Engineer: The target is a bacterial CSD domain-containing protein: MLYGVVKSFDEHHGFGFITSPTEGDVFVHFTGIVDAGYKTLHTGQKVQFVVVEGKNGPQAAEVSVMTDDEKAAPTV

The starting minibinder is: SNLSKKEKEELLKAELLEKLKMYDAYLKLVVQEYAPDSKRLKRESKKLRKAYRKLVKAGNPTIKEQKKLIKKMDKVVDEVLDVVMRKLKEAAQ

Predicted structure:
């Protein structure tokens, strides 16, 4: 599981970039967001994600916005 | 006030360049995944991605140049979004 911050996101078309300390700028499409209520992101949101290696390059998948609990404390 | 106007112009240049980078990645990754059967969209995507690389290679693109290319890319992205939404709807059945 990787961590990053939303760098940019076009809410109208549903895509953008997540900046990760280890991976740099990673492309995210709304189909890779796991939030059932919203398939959108906003600049500055902290996210968890994985990178999927597709035929045409990497993109973010399993993207979820981190809650305060996820940021502050690890679970056992 | 004059610094605020200049600062707004520099922010706009950065925002437009970021949007171009996002659109370039979209054309690279999403068109092939969701519209592989559209030779027209694939051809137009390749043409626009080439224009983006030429614009970046030249360096310091103007706001006008960036907006012009964004407008062209936006049309293709809109068409591909329609295809994506249709495929997601089919998969949900």
């Amino acid at each position: 599981m990787l961590y990053g911050v939303v760098k940019s996101f076009d809410e109208h078309h549903g895509f953008g970039f997540i900046t990760s300390p280890t991976e740099g700028d990673v492309f995210v499409h709304f189909t890779g967001i796991v939030d059932a209520g919203y398939k959108t992101l906003h600049t500055g949101q902290k996210v968890q994600f994985v990178v999927v290696e597709g035929k045409n390059g990497p993109q973010a998948a399993e993207v979820s916005v981190m809650t305060d609990d996820e940021k502050a404390a690890p679970t056992v | 006030s004059n610094l605020s106007k200049k600062e707004k112009e520099e922010l706009l240049k950065a925002e437009l360049l970021e949007k171009l980078k996002m659109y370039d990645a979209y054309l690279k990754l999403v068109v092939q995944e969701y519209a592989p059967d559209s030779k027209r969209l694939k051809r137009e995507s390749k043409k626009l991605r080439k224009a983006y690389r030429k614009l970046v290679k030249a360096g310091n693109p103007t706001i006008k140049e960036q907006k012009k290319l964004i407008k062209k890319m936006d049309k293709v992205v809109d068409e591909v979004l329609d295809v994506v939404m249709r495929k997601l709807k089919e998969a949900a059945q």

Analyst: All the structures and binding outcomes here are computed predictions, not measurements.

Engineer: How would you describe the predicted impact of the binder mutation Y23K?

Analyst: Strongly negative, most likely. In the starting design, Y23 on helix 1 rests against the target's F15. With lysine there, the binder has no reliable placement on the target. Losing the contact between the rings may be costly in this sequence, but that is an inference. The start remains the working design.

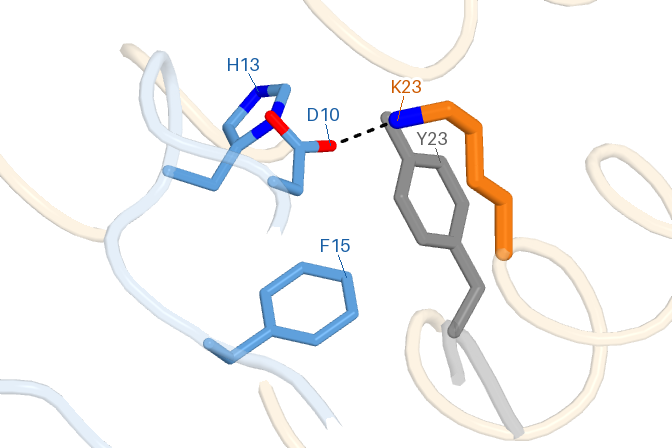
Y23K beside target residues D10, H13 and F15, with the old side chain in gray, the new one in orange and the target's residues in blue. Dashes in these pictures mark polar contacts in a single prediction; only those that persist from model to model count as bonds in the text.

Engineer: Does the Y23W variant retain less predicted affinity than the working design?

Analyst: Yes, far less. Tryptophan is still aromatic, yet the way this variant docks is uncertain. Simply offering a ring to the target's F15 appears insufficient, and the larger indole may not fit where tyrosine does.

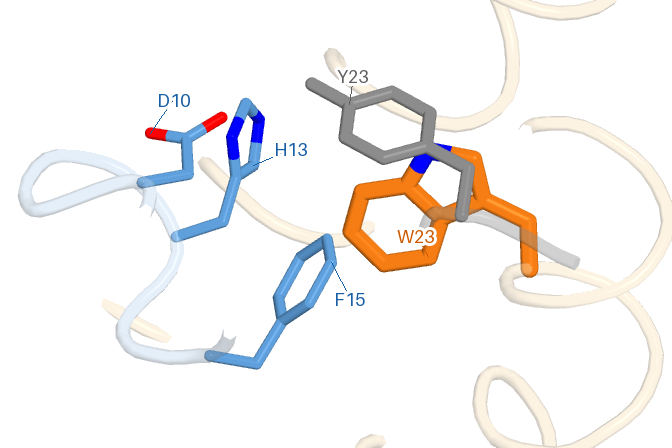
Y23W with the target's D10, H13 and F15.

Engineer: True or false: A25F strengthens predicted binding.

Analyst: False; modelled binding gets much weaker. The binder's A25, on helix 1, tucks its methyl group against the target's F17 and F27. The phenylalanine variant yields no dependable complex. A plausible reading is that the helix lies too close to those rings to admit another.

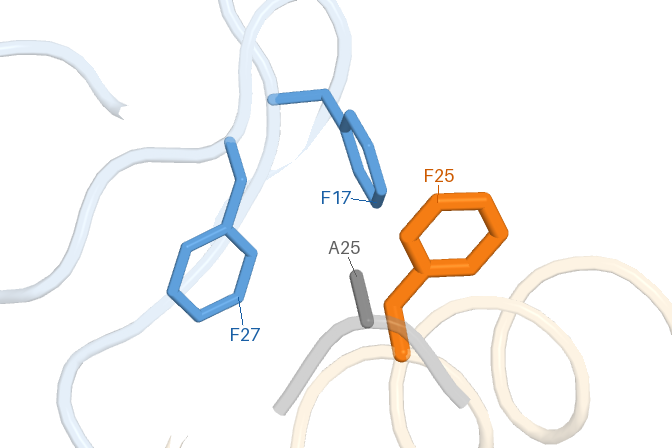
A25F next to the target's F17 and F27.

Engineer: Is it correct to say that V30H outperforms the working design in the predictions?

Analyst: No, it is predicted to underperform. The binder's V30, further along helix 1, touches the target's F27 and H29. Histidine replaces a compact aliphatic group with a rigid, polar ring that may sit awkwardly there, though the docking is too uncertain to show it.

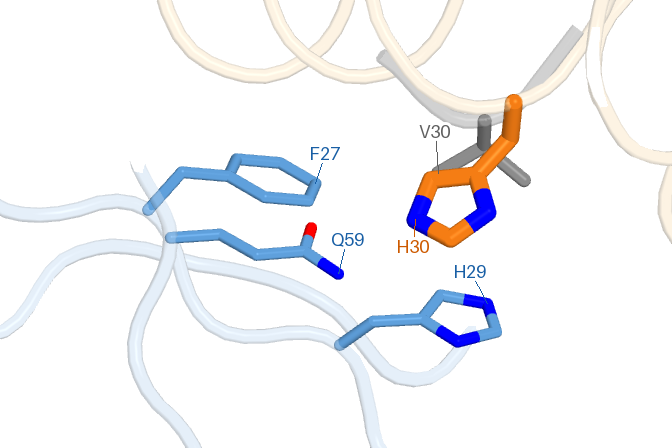
V30H among target residues F27, H29 and Q59.

Engineer: Claim: D78L makes a better predicted binder than the working design. Agree or disagree?

Analyst: Disagree; it is expected to bind worse. D78, on the binder's helix 3, forms a hydrogen bond with the target's H13. A leucine side chain cannot make that bond, which may explain the decline, although the variant has no trustworthy pose to inspect.

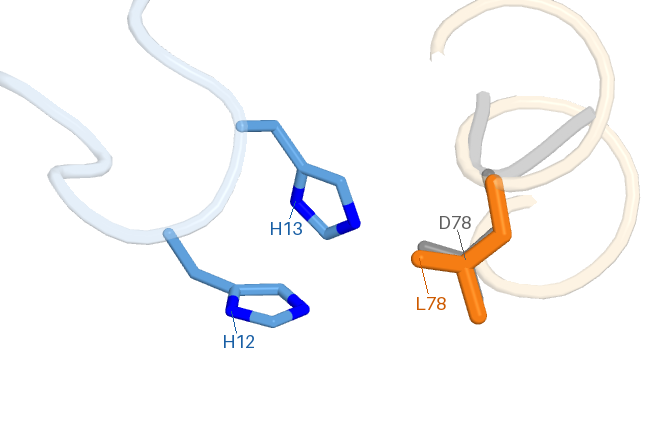
D78L near the target's H12 and H13, with the variant superimposed on the earlier design's pose.

Engineer: Assuming V84Y were built, would it be expected to beat the working design?

Analyst: Probably not; it is predicted to fall far short. The binder's V84, on helix 3, nestles against the target's H29 and F30. With tyrosine, no clear binding arrangement emerges. I would infer that the long ring overfills a space that accommodates valine.

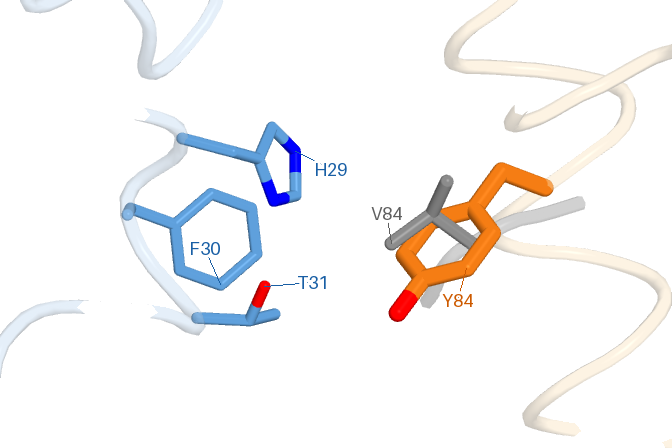
V84Y alongside target residues H29, F30 and T31.

Engineer: What impact is V30K predicted to have on binding?

Analyst: Positive, most likely. Where valine touched the target's F27 and H29, lysine lies along H29 and reaches the target's Q59 with a hydrogen bond. The binder's L29 also gains contact with Q59, while its V84 loses contact with H29. Lysine seems suited to this spot because its flexible carbon chain can cover a ring while its amino tip finds a polar partner. V30K joins the working design.

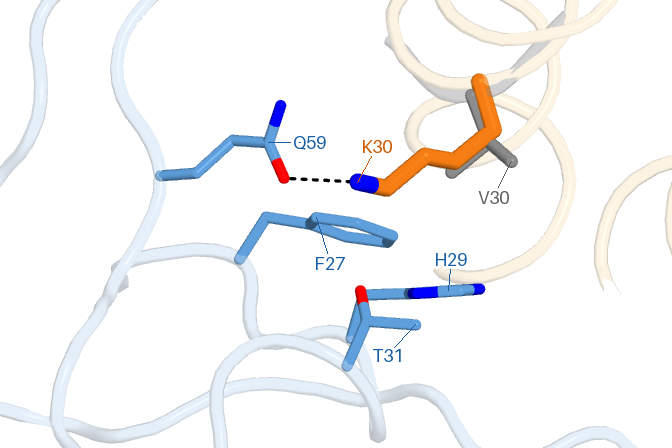
V30K with the target's F27, H29, T31 and Q59.

Engineer: Does Y26N retain less predicted affinity than this new working design?

Analyst: Yes, much less. The binder's Y26, on helix 1, sits among the target's F15, F27 and H29. Asparagine is short and polar, and probably cannot cover that broad aromatic surface. Its own contacts are unknown, since the variant cannot be placed with confidence.

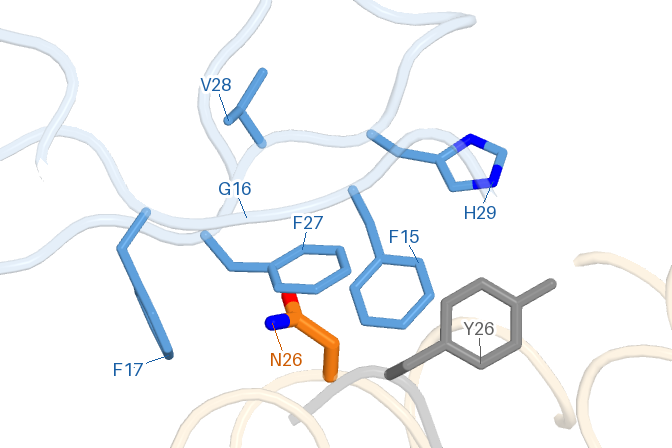
Y26N overlaid on the earlier design's pose, with target residues including F15, F17, F27 and H29.

Engineer: True or false: K30M improves modelled binding.

Analyst: False; predicted binding weakens. Methionine lies against the target's F27 and H29, but lysine's hydrogen bond to the target's Q59 disappears, as does the contact between the binder's L29 and Q59. Both side chains are long and flexible, so the comparison suggests that lysine's charged tip provides the advantage. K30 stays.

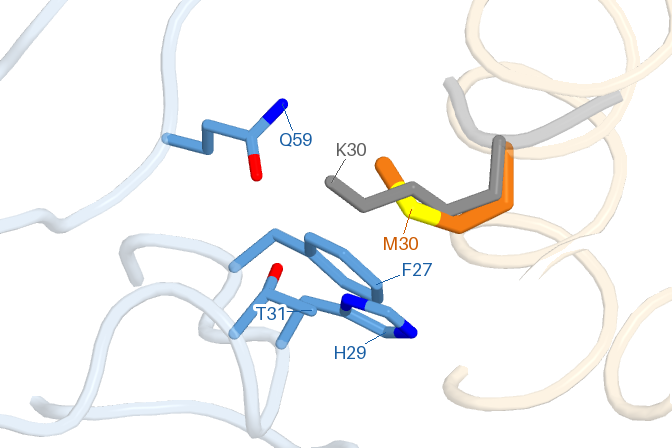
K30M beside target residues F27, H29, T31 and Q59.

Engineer: Is it correct that M22I is predicted to outperform the working design?

Analyst: No, it underperforms by a wide margin in the predictions. M22, on the binder's helix 1, stretches across the target's S8, F15, G16 and F17. Isoleucine is also hydrophobic, but leaves the docking unresolved. Being shorter and branched near the backbone, it may be unable to settle over that glycine as methionine does.

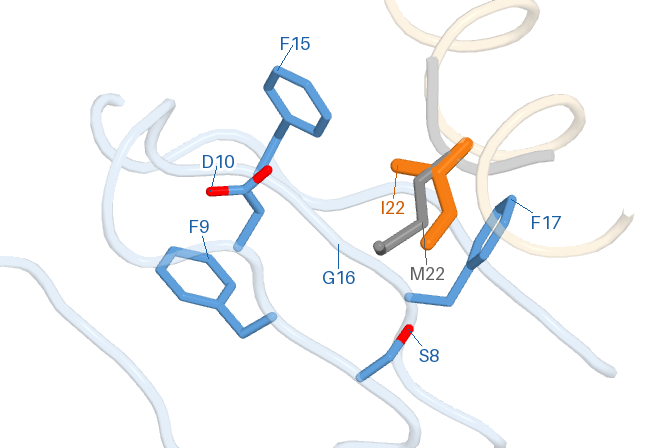
M22I with the target's S8, F9, D10, F15, G16 and F17.

Engineer: Claim: L88F is a better binder in the predictions. Agree or disagree?

Analyst: Disagree; it is computed to bind far worse. The binder's L88, late in helix 3, fits against the target's F30 and T31. Phenylalanine only grazes F30, and over on helix 1 the binder's Q32 loses contact with the target's N56. A flat ring apparently matches this surface less well than leucine's branched end.

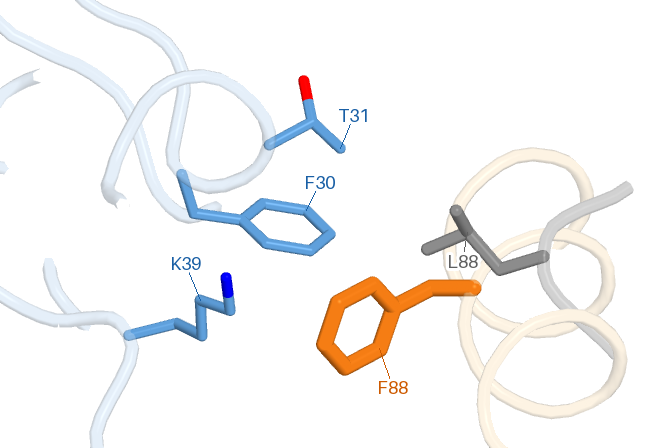
L88F near target residues F30, T31 and K39.

Engineer: If Y26W were built, would you expect it to beat the working design?

Analyst: Probably not; its predicted binding falls far short. Tyrosine's contacts with the target's F15, F27 and H29 give way to an uncertain pose. With both a smaller polar residue and a larger aromatic one faring poorly, this site seems to favor tyrosine's particular size and shape.

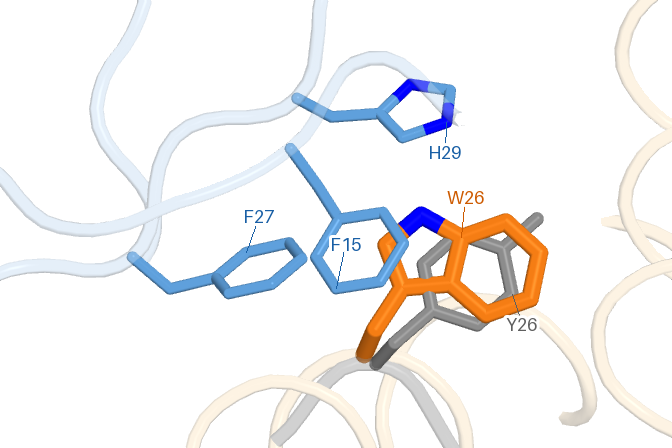
Y26W superimposed on the earlier design's pose, beside the target's F15, F27 and H29.

Engineer: How would you describe the predicted effect of L88A?

Analyst: Very negative, most likely. Leucine reached the target's F30 and T31, whereas alanine makes no consistent contact. The binder's L29 also parts from the target's Q59, and its Q32 from the target's N56. Together with L88F, this suggests that leucine on helix 3 helps keep helix 1 seated too.

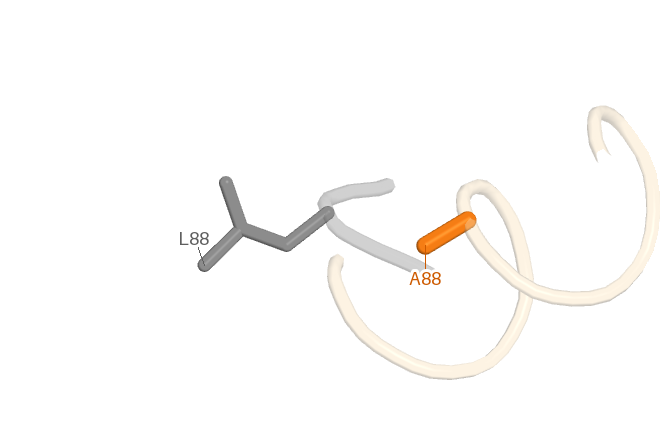
L88A with the old binder overlaid on the new pose and no target residue near enough to draw.

Engineer: Does Y23K, now made with K30 present, retain less predicted affinity than the working design?

Analyst: No, it is predicted to hold far more. In this background, Y23 touches the target's F15 and hydrogen-bonds to its H13. Lysine gives up that bond, keeps the F15 contact and forms a salt bridge with the target's D10. The binder's M22 now reaches the target's F9, and its V84 regains the target's H29. The binder's D74 also comes near D10, a potentially unfavorable pairing of negative charges.

The same mutation fared far worse with valine at binder position 30, so its effect depends on V30K. Perhaps K30 steadies the pose enough for the salt bridge to form, though the contacts do not establish that. Y23K is carried forward.

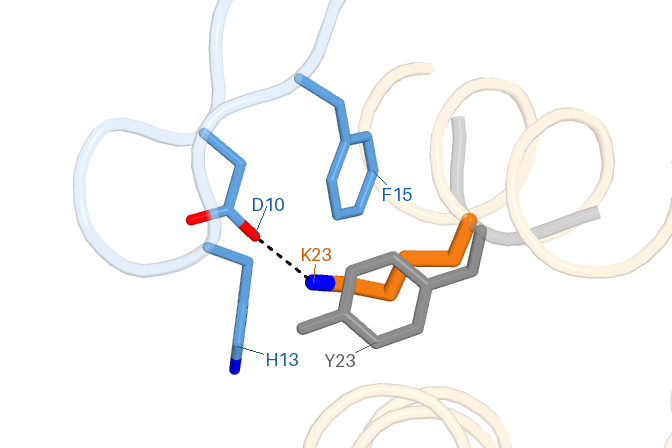
Y23K next to target residues D10, H13 and F15.

Engineer: True or false: adding V84M strengthens predicted binding.

Analyst: False; modelled binding gets weaker. Valine touches the target's H29 and F30, but methionine keeps only F30. The binder's Y34 picks up contact with H29 and a hydrogen bond to the target's T31. Meanwhile, binder residues L29, Q32 and L81 lose the target's Q59, N56 and H13, respectively. The longer side chain seems to shift the interface, costing more than it gains.

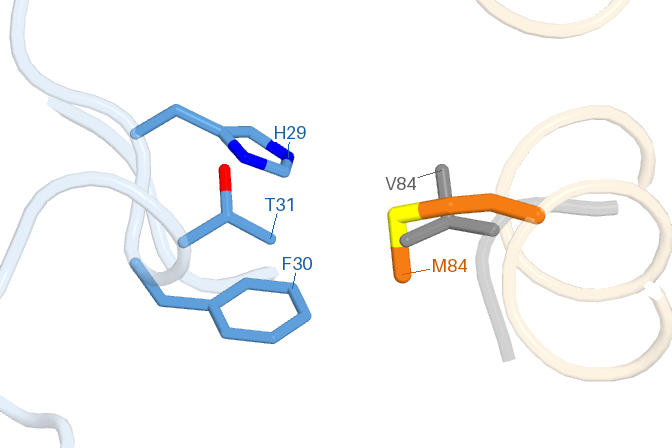
V84M with the target's H29, F30 and T31.

Engineer: Is it correct to say that L81Y outperforms the working design in modelled binding?

Analyst: No, it is predicted to do far worse. L81, on the binder's helix 3, spans the target's H13 and F30. Tyrosine may be too bulky and rigid for that position, but without a reliable pose the cause stays open.

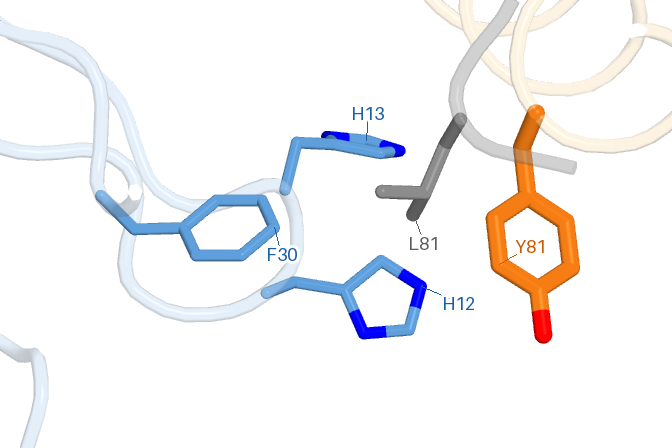
L81Y placed on the earlier design's pose, near target residues H12, H13 and F30.

Engineer: Which design ranks best overall?

Analyst: Y23K+V30K, which is predicted to bind far better than the start and has a confidently modelled interface. Its sequence is: SNLSKKEKEELLKAELLEKLKMKDAYLKLKVQEYAPDSKRLKRESKKLRKAYRKLVKAGNPTIKEQKKLIKKMDKVVDEVLDVVMRKLKEAAQ

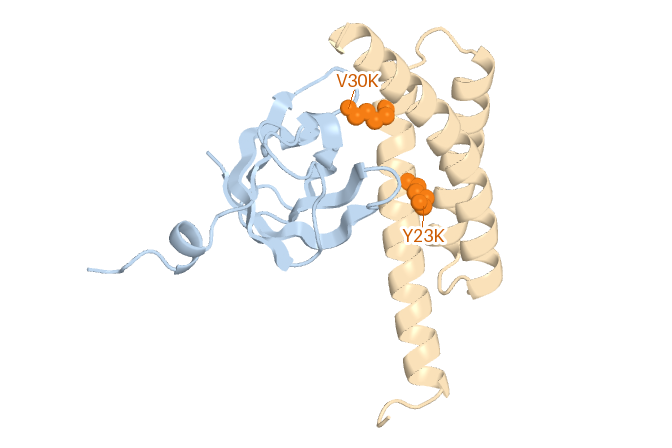
The whole Y23K+V30K complex, with the target in pale blue, the binder in pale orange and the side chains that differ from the start as orange spheres.

Engineer: What does this target want from a binder?

Analyst: The predictions favor a close fit over the target's aromatic F15, F17 and F27. On the binder's helix 1, that means flexible methionine at 22, small alanine at 25 and tyrosine at 26. On helix 3, they favor the aliphatic L81, V84 and L88 around the target's F30, with D78 hydrogen-bonding to the target's H13.

They also favor lysines that lie against a ring and reach a polar partner: the binder's K30 to the target's Q59, and its K23 to the target's D10, the latter helping only with K30 present. The binder's E18 and K21 form salt bridges with the target's K7 and D25, and its L29 and Q32 add packing, though no variant tests those positions.

The predictions argue against added bulk at binder positions 25, 81 and 84, isoleucine at 22, tryptophan at 23, and either shrinking or enlarging 26 and 88. They also disfavor histidine at 30, and trading the hydrogen bonds of K30 or D78 for hydrophobic side chains.